The binding site on this bacterial peptide-methionine (R)-S-oxide reductase poses a problem of fit. It is built mostly from loops, where glycines leave backbone exposed and methionine, proline and aromatic side chains lie close to charged groups. A binder has to cover the nonpolar patches without leaving their polar neighbours short of partners.

The target sequence is: MSNDLTEEQKNILYNSGTEMPGTSNLLDEKRSGTYVSADKGLPVFRSETKFESGTGWPSFYDVNKENIIIKEDTSHGMIRKEILSKEGEHLGHVFNDGPNPTGLRYCINGLSLKFIPDED

The starting design, a helical minibinder of 92 residues, is: MRREALREFREIYRANPSPRVVVLAIFARQQFGDGEALYRFFERREEGLLSELFRALEESIPGAEEKAKEVYREKPGLLRRLAERAFERLER

Predicted complex (target, then binder):
């Protein structure tokens, strides 16, 4: 995987953009492994916390809290909790409509992540 | 009142599930999570629900209409299923 980011990745990571629903190649990713932030490589999600949300974006019910920042996002007259990596990469948002055990749904742009499978 | 506006949105979708309308439904769920949050957003606006949602979509995904046409062409069944699930959540 190249260290170079696409323009869409940069827009998401550093201009708080959102990818089109249904487009992430991570939607079908089922292997065991770690999702890292796309530019800085910080581990943020484990595959065990990934679930099928039916939203069109990759979804996780838990996160590596040490590597993220949660900010209140009041853009566009809406109140949401934005998820950034601790290095400032915009990843997505978190909602309270997720499954057990956390009740949380981290709704994440697949383009903000890279997947690193566990070794076989 | 919120149920009437959302019902009208669903009827527009049913009459013509264009790429724009399909993606708009999916986006509305992503932005608001449920119908109560959507109602609070609509309640504070003088423009109609669809106009406000479309403006928010373009702000979040610049060029969303053109991009939606591409994605819908490639995955129309998936996007329609996601839109149906979106309406189910928003209509609660």
């Amino acid at each position: 995987m190249s260290n170079d980011l696409t323009e869409e990745q940069k827009n998401i990571l550093y201009n708080s953009g959102t990818e089109m629903p249904g487009t992430s190649n991570l939607l079908d990713e089922k292997r065991s492994g770690t999702y890292v932030s796309a530019d800085k490589g910080l581990p943020v999600f484990r595959s065990e916390t990934k679930f099928e949300s039916g939203t069109g974006w990759p979804s996780f019910y838990d996160v590596n809290k040490e590597n993220i920042i949660i900010k209140e996002d009041t853009s566009h007259g809406m109140i949401r909790k934005e998820i950034l990596s601790k290095e400032g990469e915009h990843l997505g948002h978190v909602f309270n409509d997720g499954p057990n055990p956390t009740g949380l749904r981290y709704c994440i742009n697949g383009l903000s992540l890279k997947f690193i499978p566990d070794e076989d | 009142m919120r149920r009437e506006a959302l019902r009208e949105f669903r009827e527009i979708y049913r009459a013509n599930p264009s790429p724009r309308v399909v993606v708009l439904a999916i986006f509305a769920r992503q932005q608001f999570g449920d119908g109560e949050a959507l109602y609070r957003f609509f309640e504070r606006r003088e423009e109609g629900l669809l106009s406000e949602l479309f403006r928010a979509l373009e702000e979040s995904i610049p060029g969303a209409e053109e991009k939606a046409k591409e994605v819908y062409r490639e995955k129309p069944g998936l996007l329609r299923r996601l839109a149906e699930r979106a309406f189910e959540r928003l209509e609660r």

All structures here come from modelling, and every effect on binding is predicted from those modelled interfaces rather than measured.

At the outset, the binder's helix 2 lays V23, I26 and Q30 across target M20, P21 and W57, while its Q31 hydrogen-bonds to target R80. Helix 4 and the following loop meet target H76, T18 and M20, helix 5 also leans on that methionine, and helix 6 covers target G54 to G56. Each step mutates the best design so far, the incumbent.

## Step 1: V71A

V71, on the binder's helix 5, rests against target M20 and T23. Trimmed to alanine, the design ranks better and becomes the incumbent. A71 only grazes those two residues, but binder A68 replaces K67 against target M20, and binder A56 and P62 gain contacts with target H76 and N11, respectively. The smaller side chain probably lets the binder settle more comfortably.

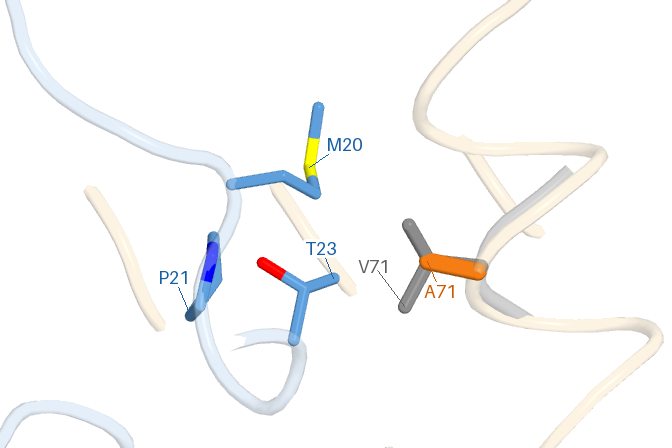
V71A beside target M20, P21 and T23, with the old side chain in gray, the new one in orange and target residues in blue. The close-ups each come from a single predicted structure, whose polar contacts are dashed; the description keeps to bonds found in a majority of the models.

## Step 2: R85E

This mutation reverses the charge of a helix 6 arginine that lies against target G54. The variant ranks worse. Glutamate hardly reaches the glycine, so the likely cost is the loss of a side chain long enough to cover that exposed backbone.

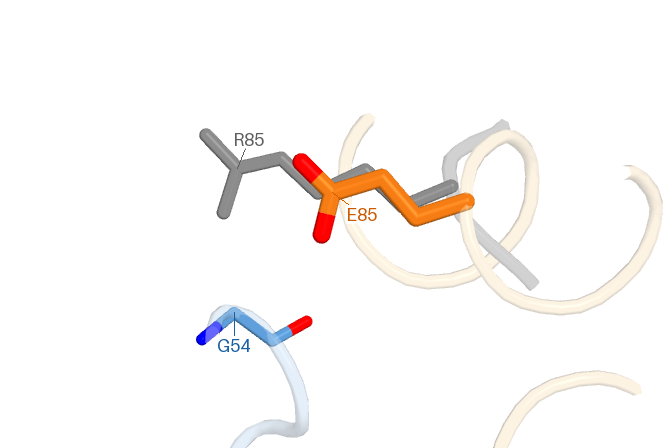
R85E with target G54.

## Step 3: I61S/L82F

Binder I61, in the loop after helix 4, contacts target T18 and M20, and binder L82, on helix 6, covers target G54, T55 and G56. With serine and phenylalanine in their places, the design ranks far worse, and no reliable binding mode emerges. Serine may give up needed nonpolar surface, or the ring may crowd the target's backbone; the pair does not tell us which.

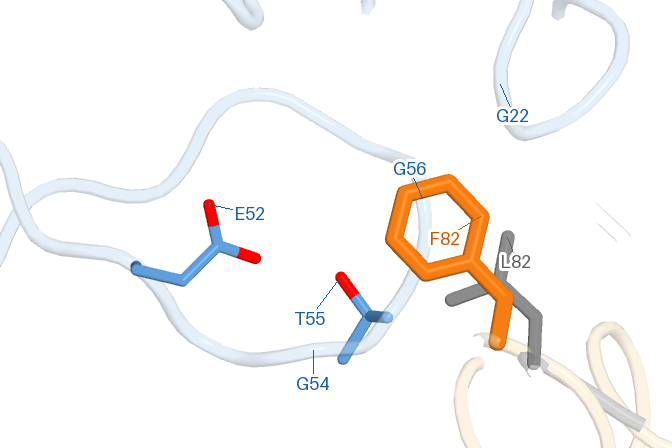
L82F among target G22, E52, G54, T55 and G56.

## Step 4: Q31N/L82K

Here helix 2's Q31, which hydrogen-bonds to target R80, is shortened, and the leucine over target G54 to G56 becomes lysine. The combination ranks far worse. The binder cannot be placed with confidence, so any explanation is tentative: asparagine may fall short of the arginine, and lysine may bring a charge where it is poorly solvated.

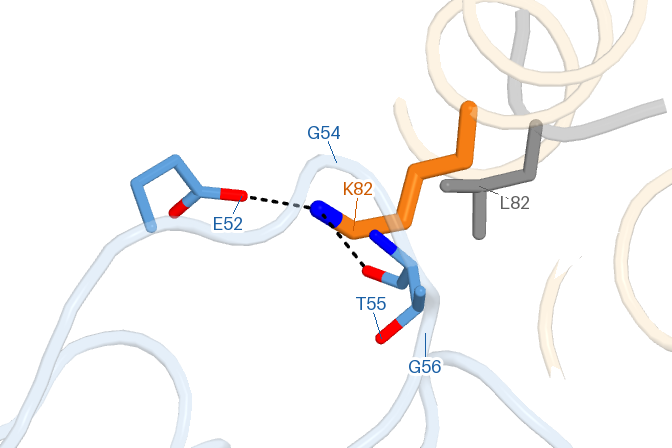
L82K near target E52, G54, T55 and G56.

## Step 5: Q31K

The same glutamine, partner to target R80, now changes alone to lysine. This ranks about the same, and the incumbent stays. K31 lies against target H76 and hydrogen-bonds to it, but sits near the positive charge of target R80, and binder A56 loses its own contact with the histidine. Gains and losses appear to cancel.

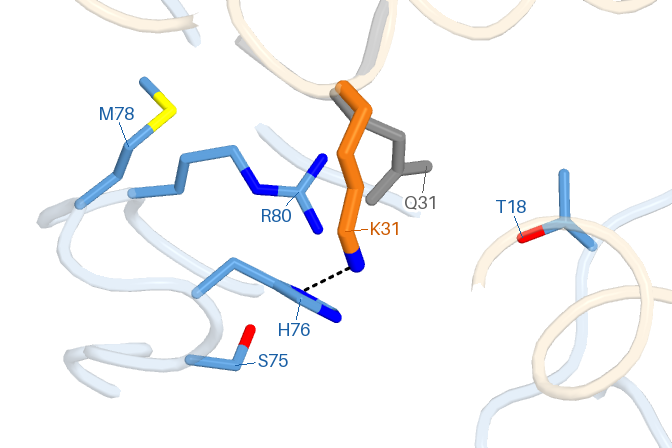
Q31K with target H76, M78 and R80.

## Step 6: K67R

In the incumbent, K67 on helix 5 only brushes target E8 and M20. Arginine keeps the charge and ranks worse. It does reach target E8, forming a salt bridge, while binder A56 comes away from target H76. An exposed ion pair often earns little in competition with water, and this one may not repay the packing lost elsewhere.

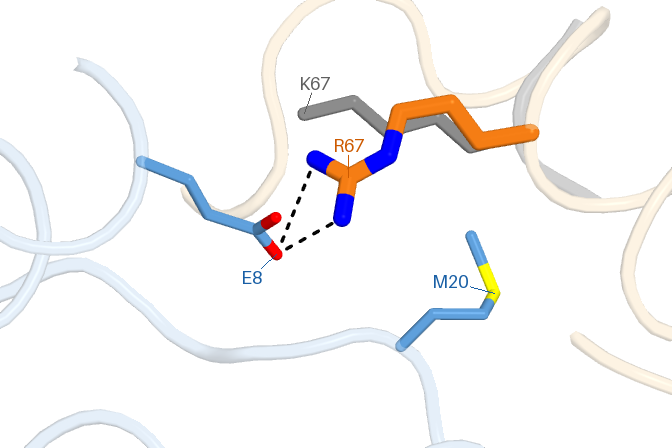
K67R beside target E8 and M20.

## Step 7: V23F/R29L

Both mutations fall on helix 2, where V23 sits against target M20 and P21 and R29 now hydrogen-bonds to the backbone of target G54. The double mutant ranks far worse and yields no dependable pose. Phenylalanine could be too bulky for the valine's space, and a leucine side chain cannot make the hydrogen bond. Either or both may be responsible.

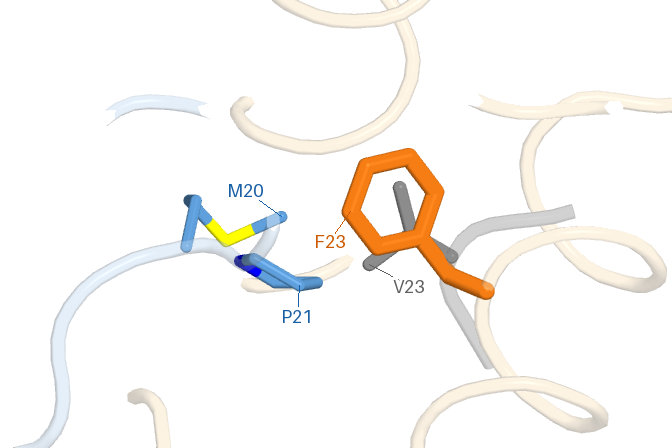
V23F with target M20 and P21.

## Step 8: P62S

P62, in the binder's loop between helices 4 and 5, touches target N11. Replacing it with serine gives a design that ranks worse. S62 finds no lasting partner, and although binder F27 gains target T18, P21 and W57, the backbone hydrogen bond from binder S60 to target T18 disappears. Binder V23 also leaves target P21, and binder A56 leaves target H76. Such scattered changes suggest that proline's rigidity helps position the whole interface.

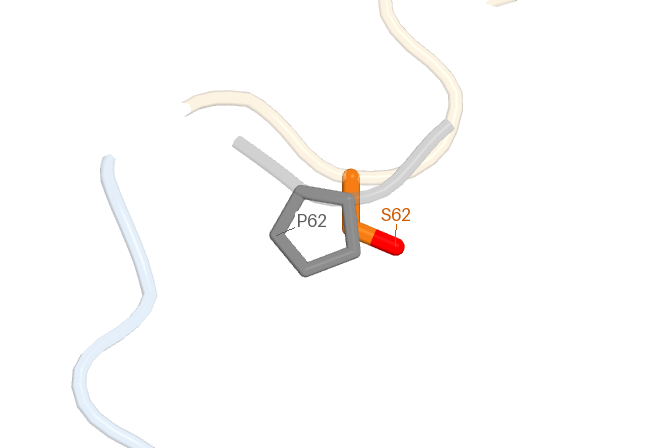
P62S, with the old binder laid onto the new pose and no target residue near enough to draw.

## Step 9: I61P

Next door, proline replaces the isoleucine that lies on target T18 and M20. The result ranks far worse, with no convincing placement on the target. Proline offers less nonpolar reach, removes a backbone NH and restricts the chain right beside binder S60, so both the packing and the loop's shape plausibly suffer.

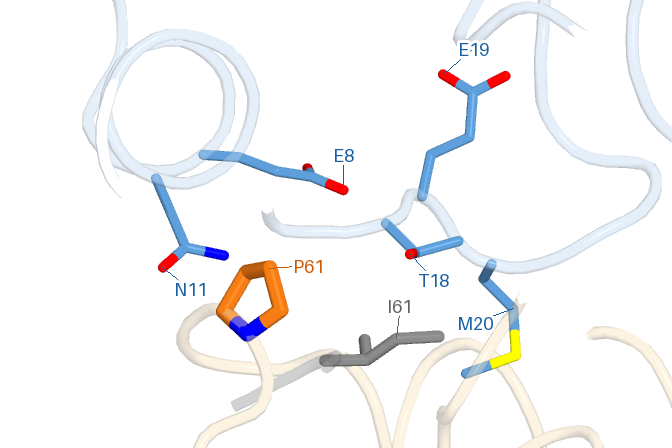
I61P laid onto the earlier design's pose, near target N11, T18, E19 and M20.

## Step 10: R29Y

Binder R29, the hydrogen-bond donor to the backbone of target G54, becomes tyrosine. The design ranks worse. Y29 bonds to target D97 instead, and binder R89 picks up the backbone of target S53. These contacts do not clearly explain the decline, though a flexible cation may suit this polar patch better than a rigid, neutral ring.

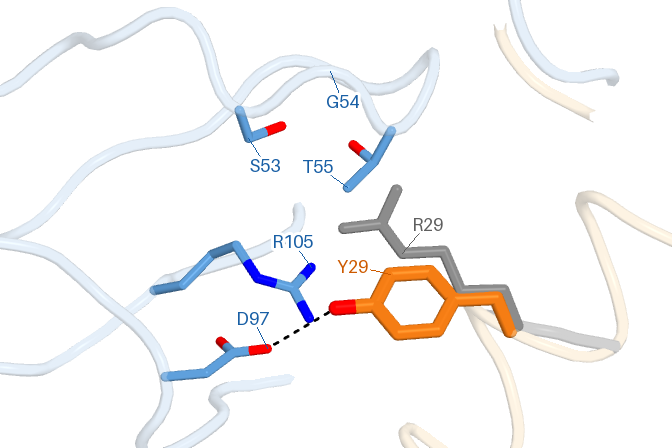
R29Y among target S53, G54, T55, D97 and R105.

## Step 11: V23F/I26A

This pair enlarges binder V23, on target M20 and P21, and shrinks binder I26, a helical turn away on target P21 and W57. It ranks far worse, leaving the binding mode uncertain. V23F is common to this step and step 7, which makes it suspect, but it is never tested alone, and stripping the isoleucine from the tryptophan could be just as costly.

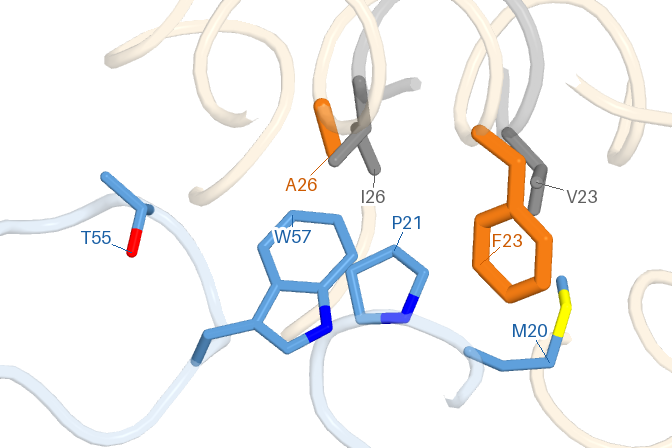
V23F/I26A with target M20, P21, T55 and W57.

## Step 12: A56I

A56, on helix 4, presents its methyl group to target H76. Isoleucine here ranks better, and it joins V71A in the incumbent. I56 keeps the histidine contact, while binder Q30 gains target F95 and C107. The larger nonpolar side chain probably covers the imidazole more fully and may help seat helix 2.

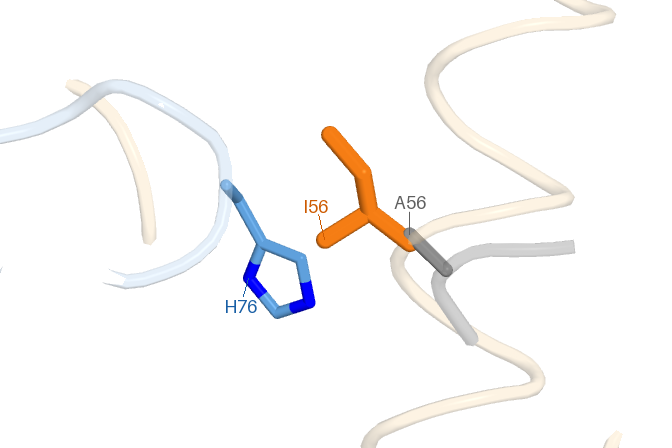
A56I beside target H76.

## Step 13: Q30F/G35A

Binder Q30 now lies against target W57, F95 and C107, whereas G35, on helix 3, has no consistent contact with the target. Mutated to phenylalanine and alanine, they give a design that ranks better, and both are carried forward.

F30 nestles against target T55, W57 and R105, and its backbone hydrogen-bonds to that arginine. Binder F27 gains target M78, and binder Q31 adds contact with target W57 and a bond from its backbone to target R80. In exchange, binder R29 leaves target T55 and binder F41 leaves target H76. An aromatic ring is a natural partner for tryptophan and arginine, but A35, though still away from the target, may stabilize its helix, so the credit belongs to the pair.

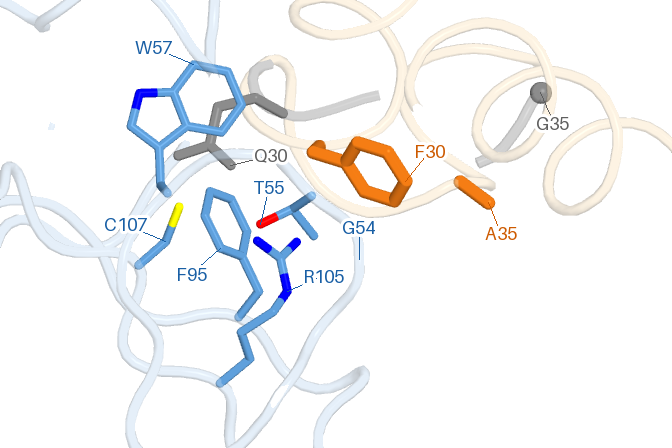
Q30F/G35A with target T55, W57, F95, R105 and C107.

## Step 14: F30L/R45F

Leucine replaces the ring lying on target T55, W57 and R105, and phenylalanine replaces R45, a binder loop residue that now has no stable target partner. Together they rank far worse, and the binder shifts on the target. L30 keeps target W57, but its backbone bonds to target R80. Binder F27 loses target M78, binder Q31 loses target W57, and a salt bridge to target D97 passes from binder R29 to R89. Binder P62 regains target N11, apparently too little to offset a loosened helix 2.

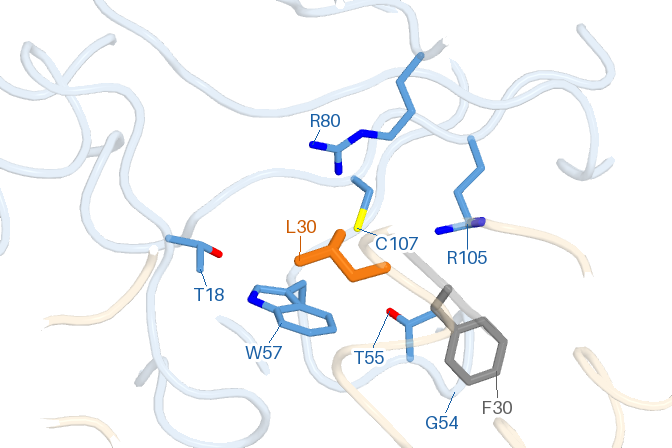
F30L among target T55, W57, R80, R105 and C107.

## Step 15: K67V

In the current incumbent, K67 on helix 5 again rests on target M20. With valine there, the design ranks far worse, and its position on the target is unresolved. Valine is short, β-branched and a poorer helix former, so it may lose the methionine or disturb the helix. Since arginine also ranked worse, lysine's particular reach and shape seem to matter beyond its charge.

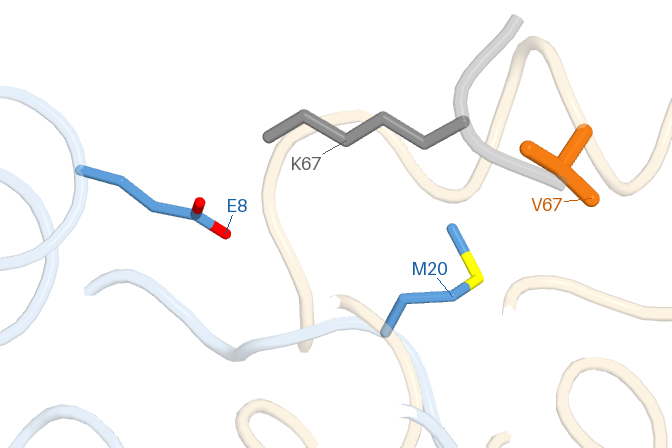
K67V laid onto the earlier design's pose, beside target E8 and M20.

## Step 16: E59L

E59, on helix 4, both leans on target H76 and hydrogen-bonds to it. Leucine leaves the ranking essentially unchanged and is not adopted. It keeps the packing without the hydrogen bond, and binder R29 is no longer close to the like charge of target R105. Either the bond is worth little or that relief compensates for it.

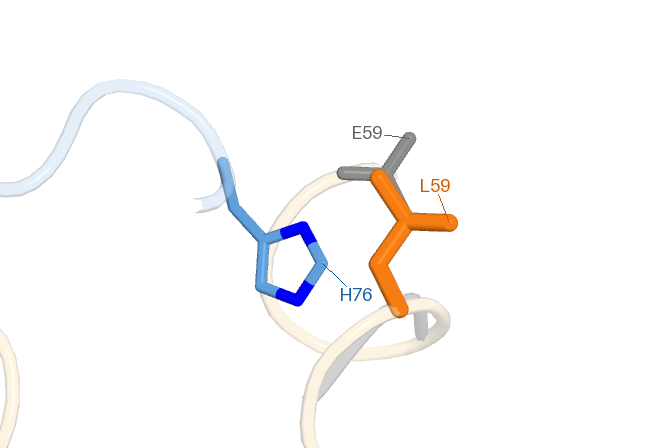
E59L with target H76.

## Step 17: F30L

Binder F30, on target T55, W57 and R105, now becomes leucine with no accompanying mutation. This ranks worse than the incumbent. Of those three partners L30 retains only W57, and its backbone bond moves to target R80. As in step 14, binder F27, R29 and Q31 lose their respective links to target M78, D97 and W57. New contacts from binder R29, Q31 and P62 to target T55, M78 and N11 evidently do not compensate. The comparison argues that the ring itself matters, and suggests that R45F contributed to the larger drop in step 14.

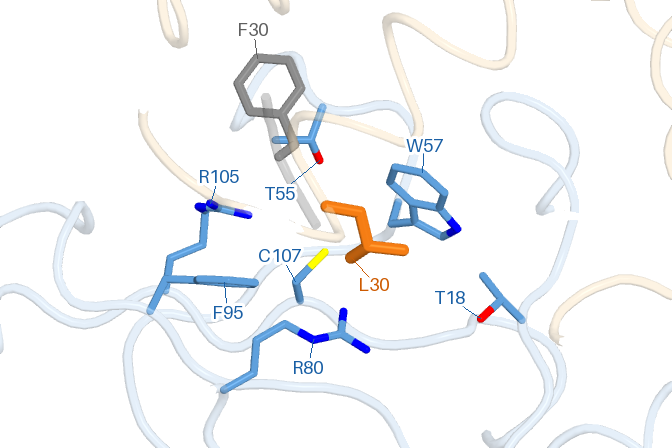
F30L with target T55, W57, R80, F95 and R105.

## What the target asks of a binder

The best design overall is the one from step 13, carrying Q30F/G35A/A56I/V71A. It ranks far better than the start, and its interface is predicted with confidence.

Its sequence is: MRREALREFREIYRANPSPRVVVLAIFARFQFGDAEALYRFFERREEGLLSELFRILEESIPGAEEKAKEAYREKPGLLRRLAERAFERLER

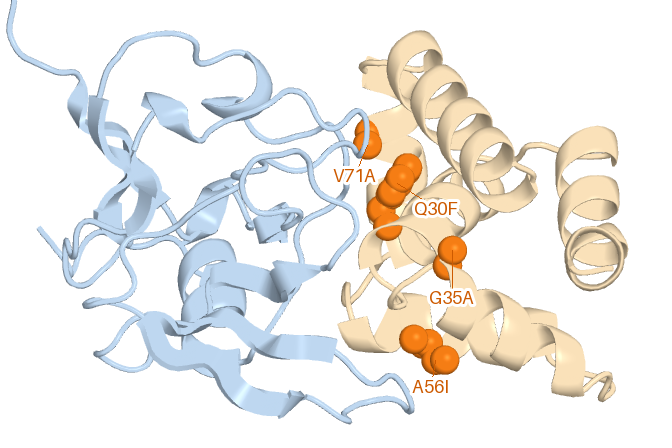
The whole final complex, with the target in pale blue, the binder in pale orange and the side chains of Q30F/G35A/A56I/V71A as orange spheres.

The predictions favor a nonpolar face on helix 2, with binder V23 and I26 over target M20, P21 and W57, binder F27 and F32 on target M78, and an aromatic ring at position 30 against target W57 and R105. Around that face, they favor isoleucine over alanine at binder position 56, beside target H76 and M78, but alanine over valine at 71. They also favor keeping binder I61 and P62 in the loop that meets target T18, and lysine at 67 over target M20. Binder L82 remains on target G54 to G56, though its replacements were tested only in pairs.

At the polar rim, the predictions prefer arginine at binder position 29, near target D97, and at 85, over the backbone of target G54. Binder positions 31 and 59 are more forgiving, accepting lysine and leucine respectively. The changes to avoid are proline at 61, serine at 62, glutamate at 85, tyrosine at 29, leucine at 30, and valine or arginine at 67; with less certainty, so are bulk at 23 and bulk or charge at 82. In these models, a new hydrogen bond or salt bridge does not by itself improve predicted binding, and the gains come with side chains whose size and shape appear to suit the surface beneath them.